# A nanobody against an IS200/IS605 family transposase

The target was an IS200/IS605 family transposase, or possibly one domain of it, from uncultured Draconibacterium sp.

Target sequence: MSYTRILIHCVWTTKDRKRTILPVIRKELIQHFIEYANAKEIHLLEVNVWENHCHALISLGRNQTIAEIMRMMKGESSHWLNNSGKLPFKFLWQDDYYAVSVSESHMKAVYRYITGQEVHHKKMSWEEELNLFLAKYPNS

Starting nanobody, numbered sequentially: EVQLVESGGGQVETGGSLRLSCQASGSTFEDYTMAWFRQRPGKEREFVATIYSDGGDTTYGSSVKGRFTISRDNAKSTVYLQMNSLKPEDTAVYYCYADTPSRSSWGQGTQVTVSS

Computed backbone of the complex, before any changes:
Amino acid sequence: MSYTRILIHCVWTTKDRKRTILPVIRKELIQHFIEYANAKEIHLLEVNVWENHCHALISLGRNQTIAEIMRMMKGESSHWLNNSGKLPFKFLWQDDYYAVSVSESHMKAVYRYITGQEVHHKKMSWEEELNLFLAKYPNS
Amino acid sequence: EVQLVESGGGQVETGGSLRLSCQASGSTFEDYTMAWFRQRPGKEREFVATIYSDGGDTTYGSSVKGRFTISRDNAKSTVYLQMNSLKPEDTAVYYCYADTPSRSSWGQGTQVTVSS
């Protein structure tokens, strides 16, 4: 039996980075991602959302692709948000996403970053932190 | 951690106005996105309005848009809800809510009763 351990840090944003993840839906959206991932056998280790973006840490299964996981999670959640009746506008994700591998030794640092455990970073907004993250991974 | 205390609830006639206040203490208020929710009798808690920490973006639930106004005063660590043209269906317990990526907090609620 083959053993795989492939950890991926995924980031995606709302359309044009508009601040559309309102407080009314943020906690429910997190829970919805967790439930949906479980139902689809996506091993979601951690997820958080704030204002205009999401971070997820995923353990990639042997028969899964990142492209399929992102399509499933983004597509289903936008449908769910738009049918929730809780947003006063149409919700859209940006098409693109970022996905980068994470070593096992870096897993705790990524987990702390995703959960927002850096409460002392008030000198830098979450948007500024997002921009630093994106600059660190110049995917080109 | 932030503590939130709502005030300004009470009884008012249909068509009247009330101004709710929510005083925050115990944390840096300017870091929080603030919101109002309400729970009508026998119903789930529902979204009323939100205001981001910079005061620039506000969003309202469809049933209150045009009648209610959310505002904040970061110097006083206070968020307000000005409620105009009140209707009996606005009768509810109104809750203040404070949110950050890692922490969130609810107030205890204040009763608003709109009589015919």

All structures here were modelled, so every effect on binding is a prediction rather than a measurement.

## Around target Pro23 and Arg19

The first design swapped Tyr97→Trp in the binder's CDR3, where the tyrosine rested against target Pro23. Predicted binding fell sharply. No reliable pose emerged, perhaps because the larger indole did not fit, and the starting design remained the current lead.

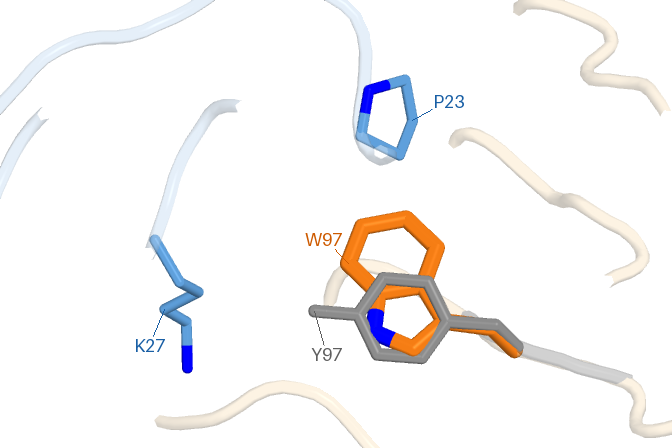
Tyr97→Trp overlaid on the earlier pose near target Pro23 and Lys27, with the old side chain gray, the new one orange and the target blue. Each close-up shows one of several predicted models, with close polar atoms joined by dashes; only those that persist from model to model count as bonds in the text.

Asp54→Gln replaced a CDR2 residue that formed a salt bridge with target Arg19. The computed verdict was strongly beneficial, and this became the current lead. Gln54 lay against target Ser125, binder Tyr52 reached target Ile21, and the backbone of binder Ser53 hydrogen-bonded to target Arg19 and Glu51. With binder Asp57 already pairing with that arginine, shedding a charge may have let the loop settle nearer the acidic Glu51.

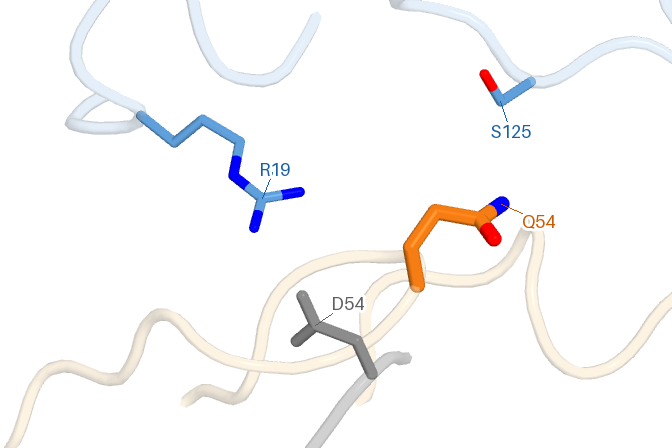
Asp54→Gln with target Arg19 and Ser125.

Tyr52→Phe altered a residue that touched target Arg19, Ile21 and Glu51 and hydrogen-bonded to the arginine's backbone. Predicted binding was superior to the current lead's, and the swap was kept. The ring lost that bond and traded target Ile21 for Leu22. Binder Ala35 met target Pro23, while binder Gly55 and Asp57 gave up contacts with target Arg19. Better nonpolar packing probably outweighed the losses.

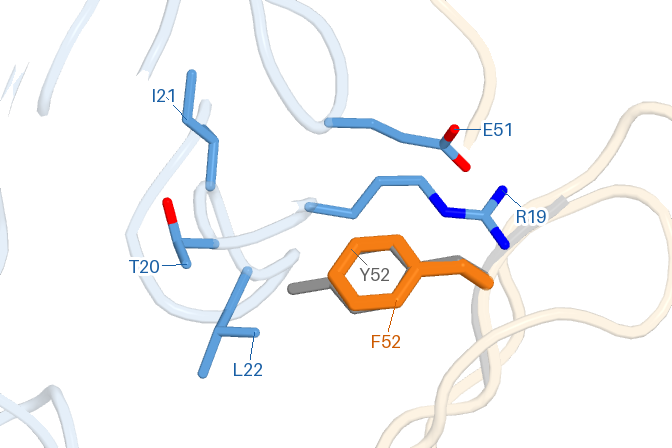
Tyr52→Phe with target Arg19, Ile21, Leu22 and Glu51.

## CDR3 along target Gly116 and Trp50

Ser102→Asn lengthened a side chain lying against target Gly116. No net effect on binding was predicted, and the swap was set aside. Asn102 added a hydrogen bond to the glycine's backbone, which may only have repaid the cost of displacing water.

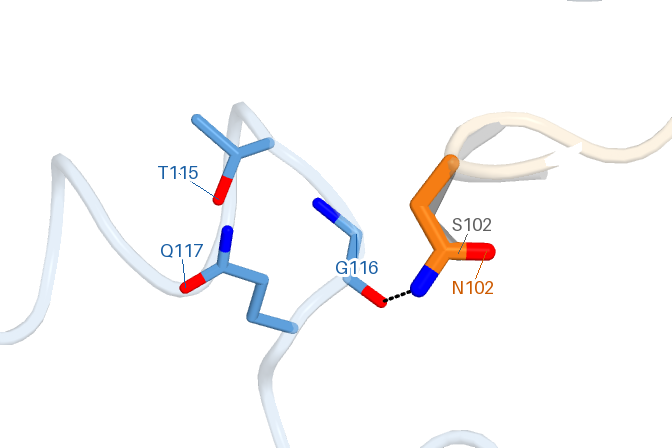
Ser102→Asn beside target Gly116.

Pro101→Val replaced a residue that touched target Trp50 and Trp126 and bonded through its backbone to target Asn48. The prediction was unfavorable. Valine kept all but the Trp126 contact, and binder Ser53 lost its backbone bond to target Arg19. Proline's ring probably helped hold the loop in shape.

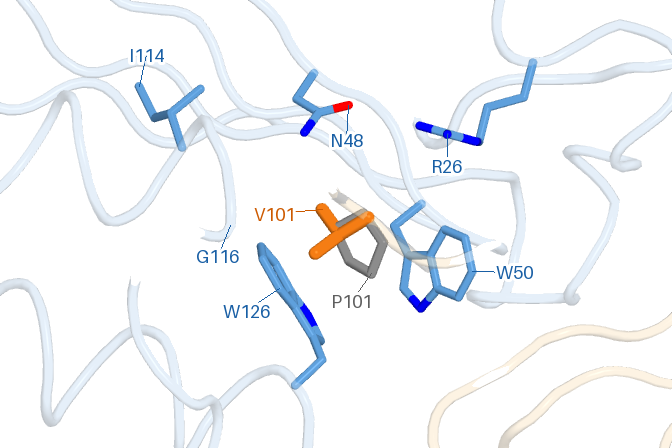
Pro101→Val with target Asn48, Trp50 and Trp126.

In Glu30→Ser/Thr100→Ser/Ser102→Asn, the glutamate had no steady partner, the threonine's backbone bonded to target Arg26, and Ser102 touched target Gly116. Modelled binding was comparable to that of the current lead, which stayed. Ser30 remained free, Ser100 kept the backbone bond, and Asn102 again bonded to target Gly116. Binder Ser53 lost its bond to target Arg19, possibly offsetting that gain.

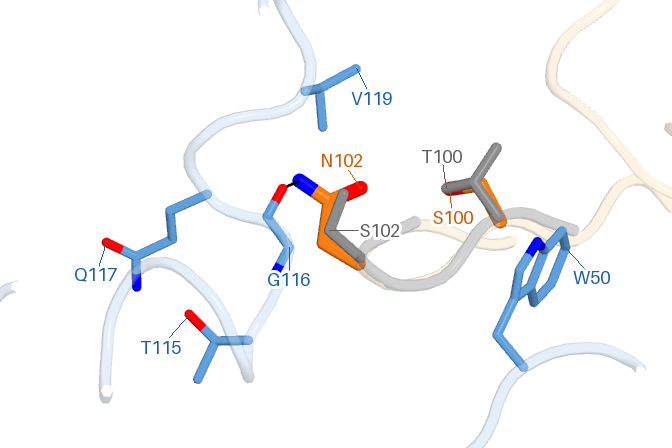
Thr100→Ser/Ser102→Asn with target Trp50, Gly116 and Val119.

Thr100→Ser was then made alone, at the residue bonded to target Arg26. Predicted binding hardly moved, and the current lead stood. The bond survived, as backbone bonds often do, and binder Asp57 gained packing against target Arg19. Threonine's methyl group appeared dispensable.

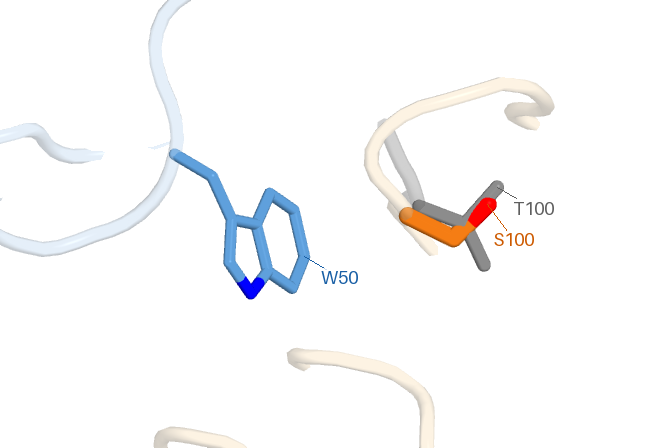
Thr100→Ser near target Trp50.

## CDR2 beside target Glu51

Ser53→Arg enlarged a residue whose backbone bonded to target Arg19 and Glu51 and whose hydroxyl also bonded to the glutamate. The computed effect was strongly detrimental. Arg53 formed a salt bridge with target Glu51 and touched target Trp50, while binder Gln54 and Asp57 gained contacts with target Arg19. These apparently could not replace serine's close hydrogen bonds.

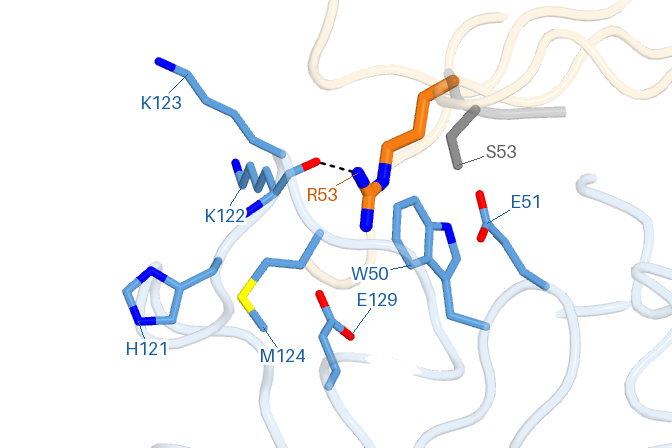
Ser53→Arg with target Trp50 and Glu51.

Thr50→Ser/Phe52→Trp/Ser53→Asp changed that serine again, along with the threonine on target Pro23 and the ring against target Arg19, Leu22 and Glu51. Predicted binding was far inferior to the current lead's. No dependable pose was found. Crowding by tryptophan or repulsion between Asp53 and target Glu51 was plausible, but neither was isolated.

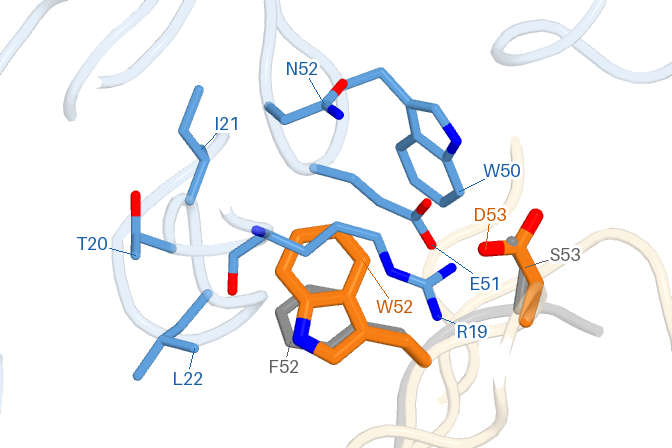
Phe52→Trp/Ser53→Asp overlaid on the earlier pose near target Arg19, Leu22 and Glu51.

## CDR1 and CDR3 near target His120

Asp31→Val/Thr100→Ser/Ser102→Asn replaced an aspartate that only grazed target Trp50, plus the residues contacting target Arg26 and Gly116. Predicted binding improved, making this the current lead. Val31 leaned on target Lys123, Ser100 and Asn102 hydrogen-bonded to target His120, and Asn102 also bonded to target Gly116. Binder Tyr32 met the histidine too, and binder Gly55 and Asp57 regained contacts with target Arg19.

The CDR3 swaps had been neutral earlier, so valine, which suits lysine's hydrocarbon stem, may have helped both loops engage. It was never tried alone, however, so the credit belongs to the combination.

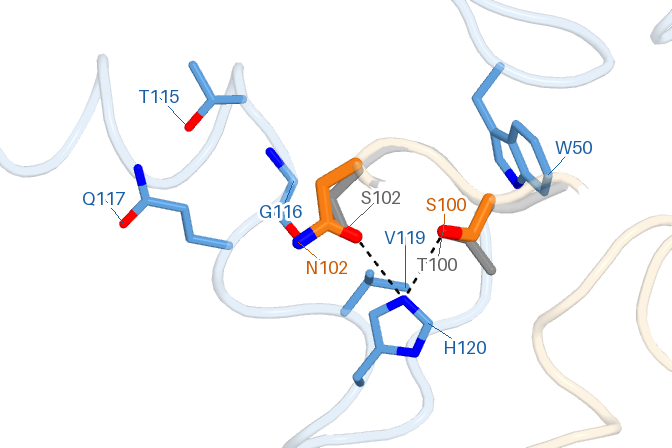
Thr100→Ser/Ser102→Asn with target Gly116 and His120.

## Packing at target Leu22, Pro23 and Trp50

Phe52→Tyr returned a hydroxyl to the ring touching target Arg19, Leu22 and Glu51. The modelled verdict was detrimental. The ring shifted from target Leu22 to Ile21 without recovering its hydrogen bond. Binder Ala35 left target Pro23, and binder Ser53 and Gly55 lost backbone bonds to target Arg19, suggesting that the hydroxyl unsettled the loop.

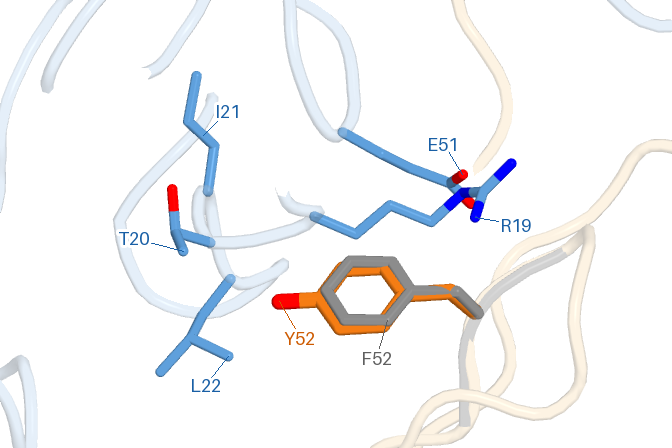
Phe52→Tyr with target Arg19, Ile21, Leu22 and Glu51.

Thr50→Val exchanged a hydroxyl for a methyl in a residue touching target Pro23. Predicted binding roughly matched that of the current lead, which was retained. Valine kept the contact, suggesting that shape mattered more than polarity. Changes elsewhere may have cancelled out: for instance, binder Gln54 bonded to target Arg19 as binder Ser53 and Gly55 let go.

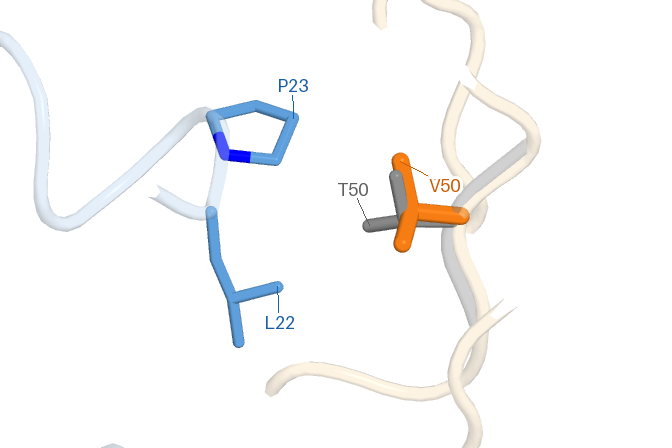
Thr50→Val beside target Leu22 and Pro23.

Pro101→Asn replaced the proline, now against target Trp50 and Val119 and still bonded to target Asn48. Weaker binding was predicted. Asn101 kept the backbone bond but traded target Val119 for Trp126, and binder Asp99 lost touch with target Trp50. As with valine, a looser loop was a likely cause.

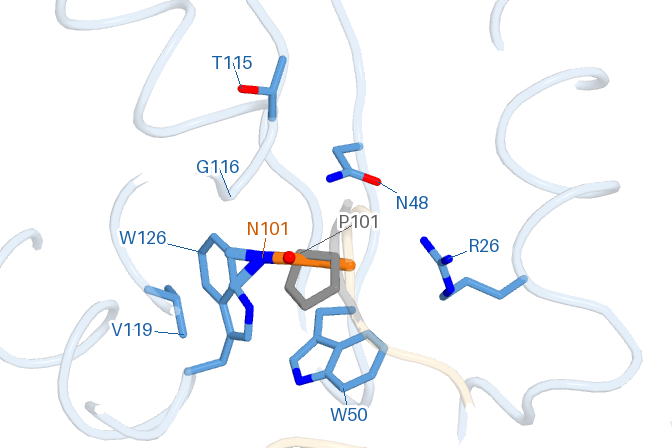
Pro101→Asn with target Asn48, Trp50, Val119 and Trp126.

## From target Arg19 across to His120

Phe52→Asp/Pro101→Tyr/Arg103→Asn altered residues resting on target Leu22, Trp50 and His120, respectively. The prediction was strongly unfavorable. Without a credible pose, contacts could not show which swap was responsible.

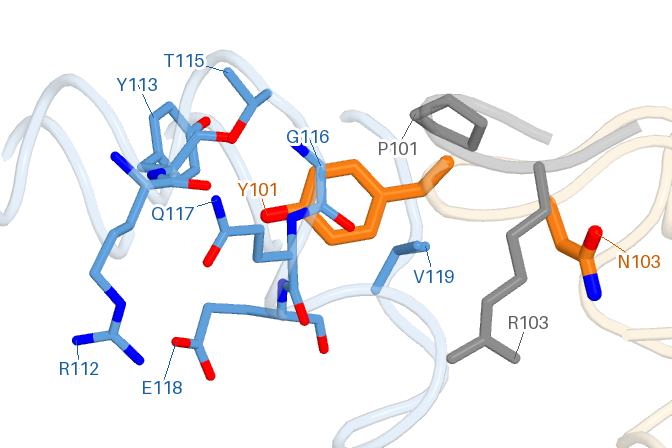
Pro101→Tyr/Arg103→Asn overlaid on the earlier pose near target Gly116 and Val119.

Tyr32→Val/Phe52→Leu/Ser104→Pro removed the rings on target His120 and Leu22 and a hydroxyl bonded to target Lys27. Modelled binding fell far below the current lead's. The pose was uncertain; lost aromatic surface and a backbone constrained by proline could each have contributed.

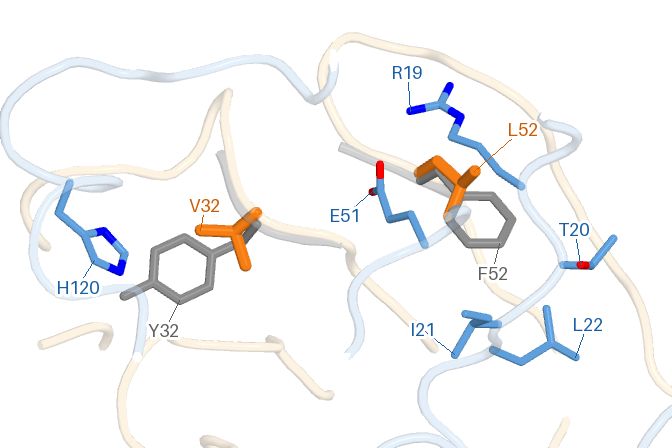
Tyr32→Val/Phe52→Leu overlaid on the earlier pose near target Leu22, Glu51 and His120.

Phe52→Asp alone replaced the ring against target Arg19, Leu22 and Glu51. A large loss of predicted binding followed, with no trustworthy pose. Aspartate probably sacrificed nonpolar packing while bringing a like charge near target Glu51.

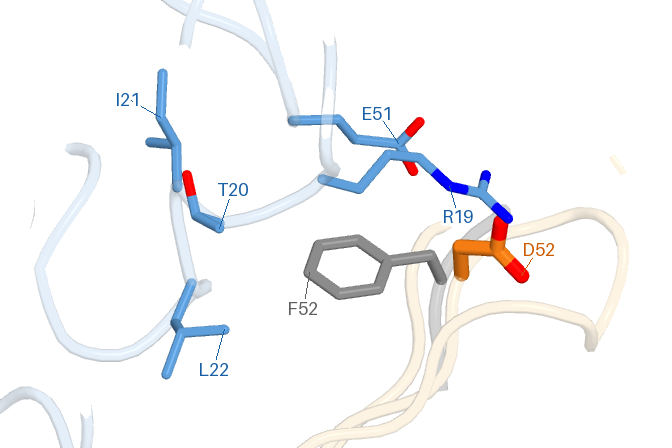
Phe52→Asp overlaid on the earlier pose near target Arg19, Leu22 and Glu51.

Phe52→Val/Asp57→Ala/Asp99→Gly changed the same ring and the aspartates paired with target Arg19 and Arg26. The computed verdict was strongly detrimental. The binder could not be placed reliably, perhaps because it lost packing and salt bridges together.

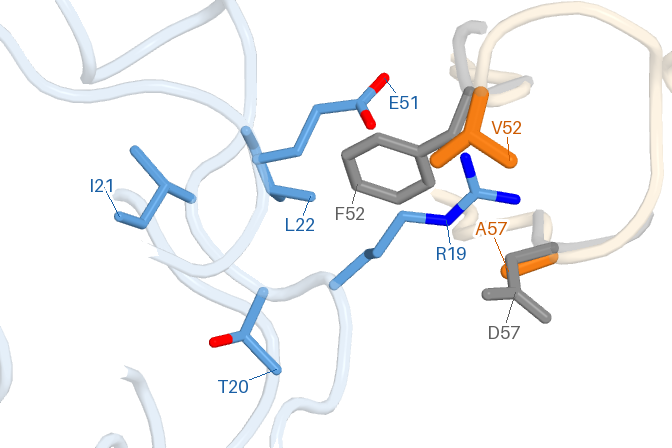
Phe52→Val/Asp57→Ala overlaid on the earlier pose near target Arg19, Leu22 and Glu51.

Tyr32→Thr/Asp57→Trp/Ser104→Gln changed partners of target His120, Arg19 and Lys27, respectively. Against the current lead, predicted binding was far poorer. No convincing pose explained this, though replacing a salt bridge with a bulky ring was one possible cause.

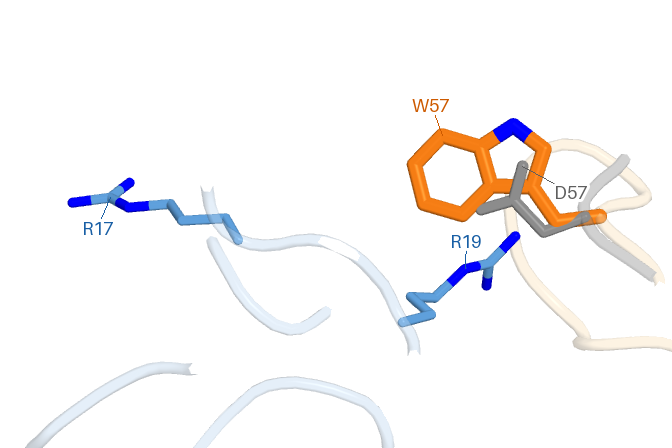
Asp57→Trp overlaid on the earlier pose near target Arg17 and Arg19.

## The whole interface

The best design carried Asp31→Val/Tyr52→Phe/Asp54→Gln/Thr100→Ser/Ser102→Asn and was predicted to bind far better than the start.

Final sequence: EVQLVESGGGQVETGGSLRLSCQASGSTFEVYTMAWFRQRPGKEREFVATIFSQGGDTTYGSSVKGRFTISRDNAKSTVYLQMNSLKPEDTAVYYCYADSPNRSSWGQGTQVTVSS

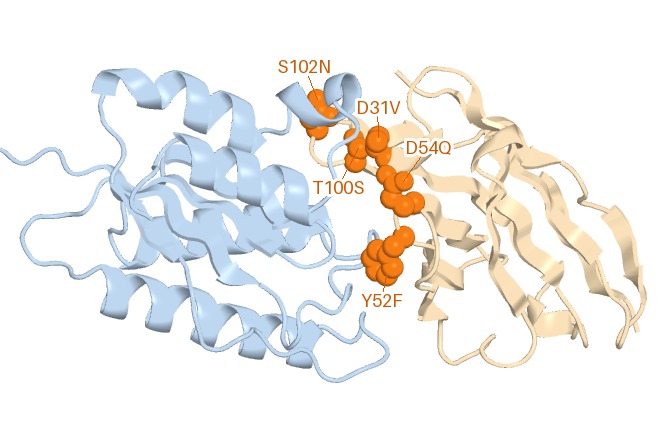
The final complex, with the target pale blue, the binder pale orange and the changed side chains as orange spheres.

In the binder's CDR2, the predictions favored phenylalanine at 52 against target Leu22, a small hydrogen-bonding serine at 53 beside target Glu51, and neutral glutamine over aspartate at 54. They favored proline at 101 against target Trp50, and Val31, Ser100 and Asn102 as a set facing target Lys123 and His120. Binder position 50 accepted threonine or valine.

In the model, binder Phe37, Phe47 and Tyr97 covered the target's nonpolar stretch from Leu22 to Val24, and binder Asp57 and Asp99 paired with target Arg19 and Arg26. Of these, only Tyr97 was tested alone. The predictions argued against tryptophan at binder position 97, arginine at 53, tyrosine or especially aspartate at 52, and giving up the proline at 101.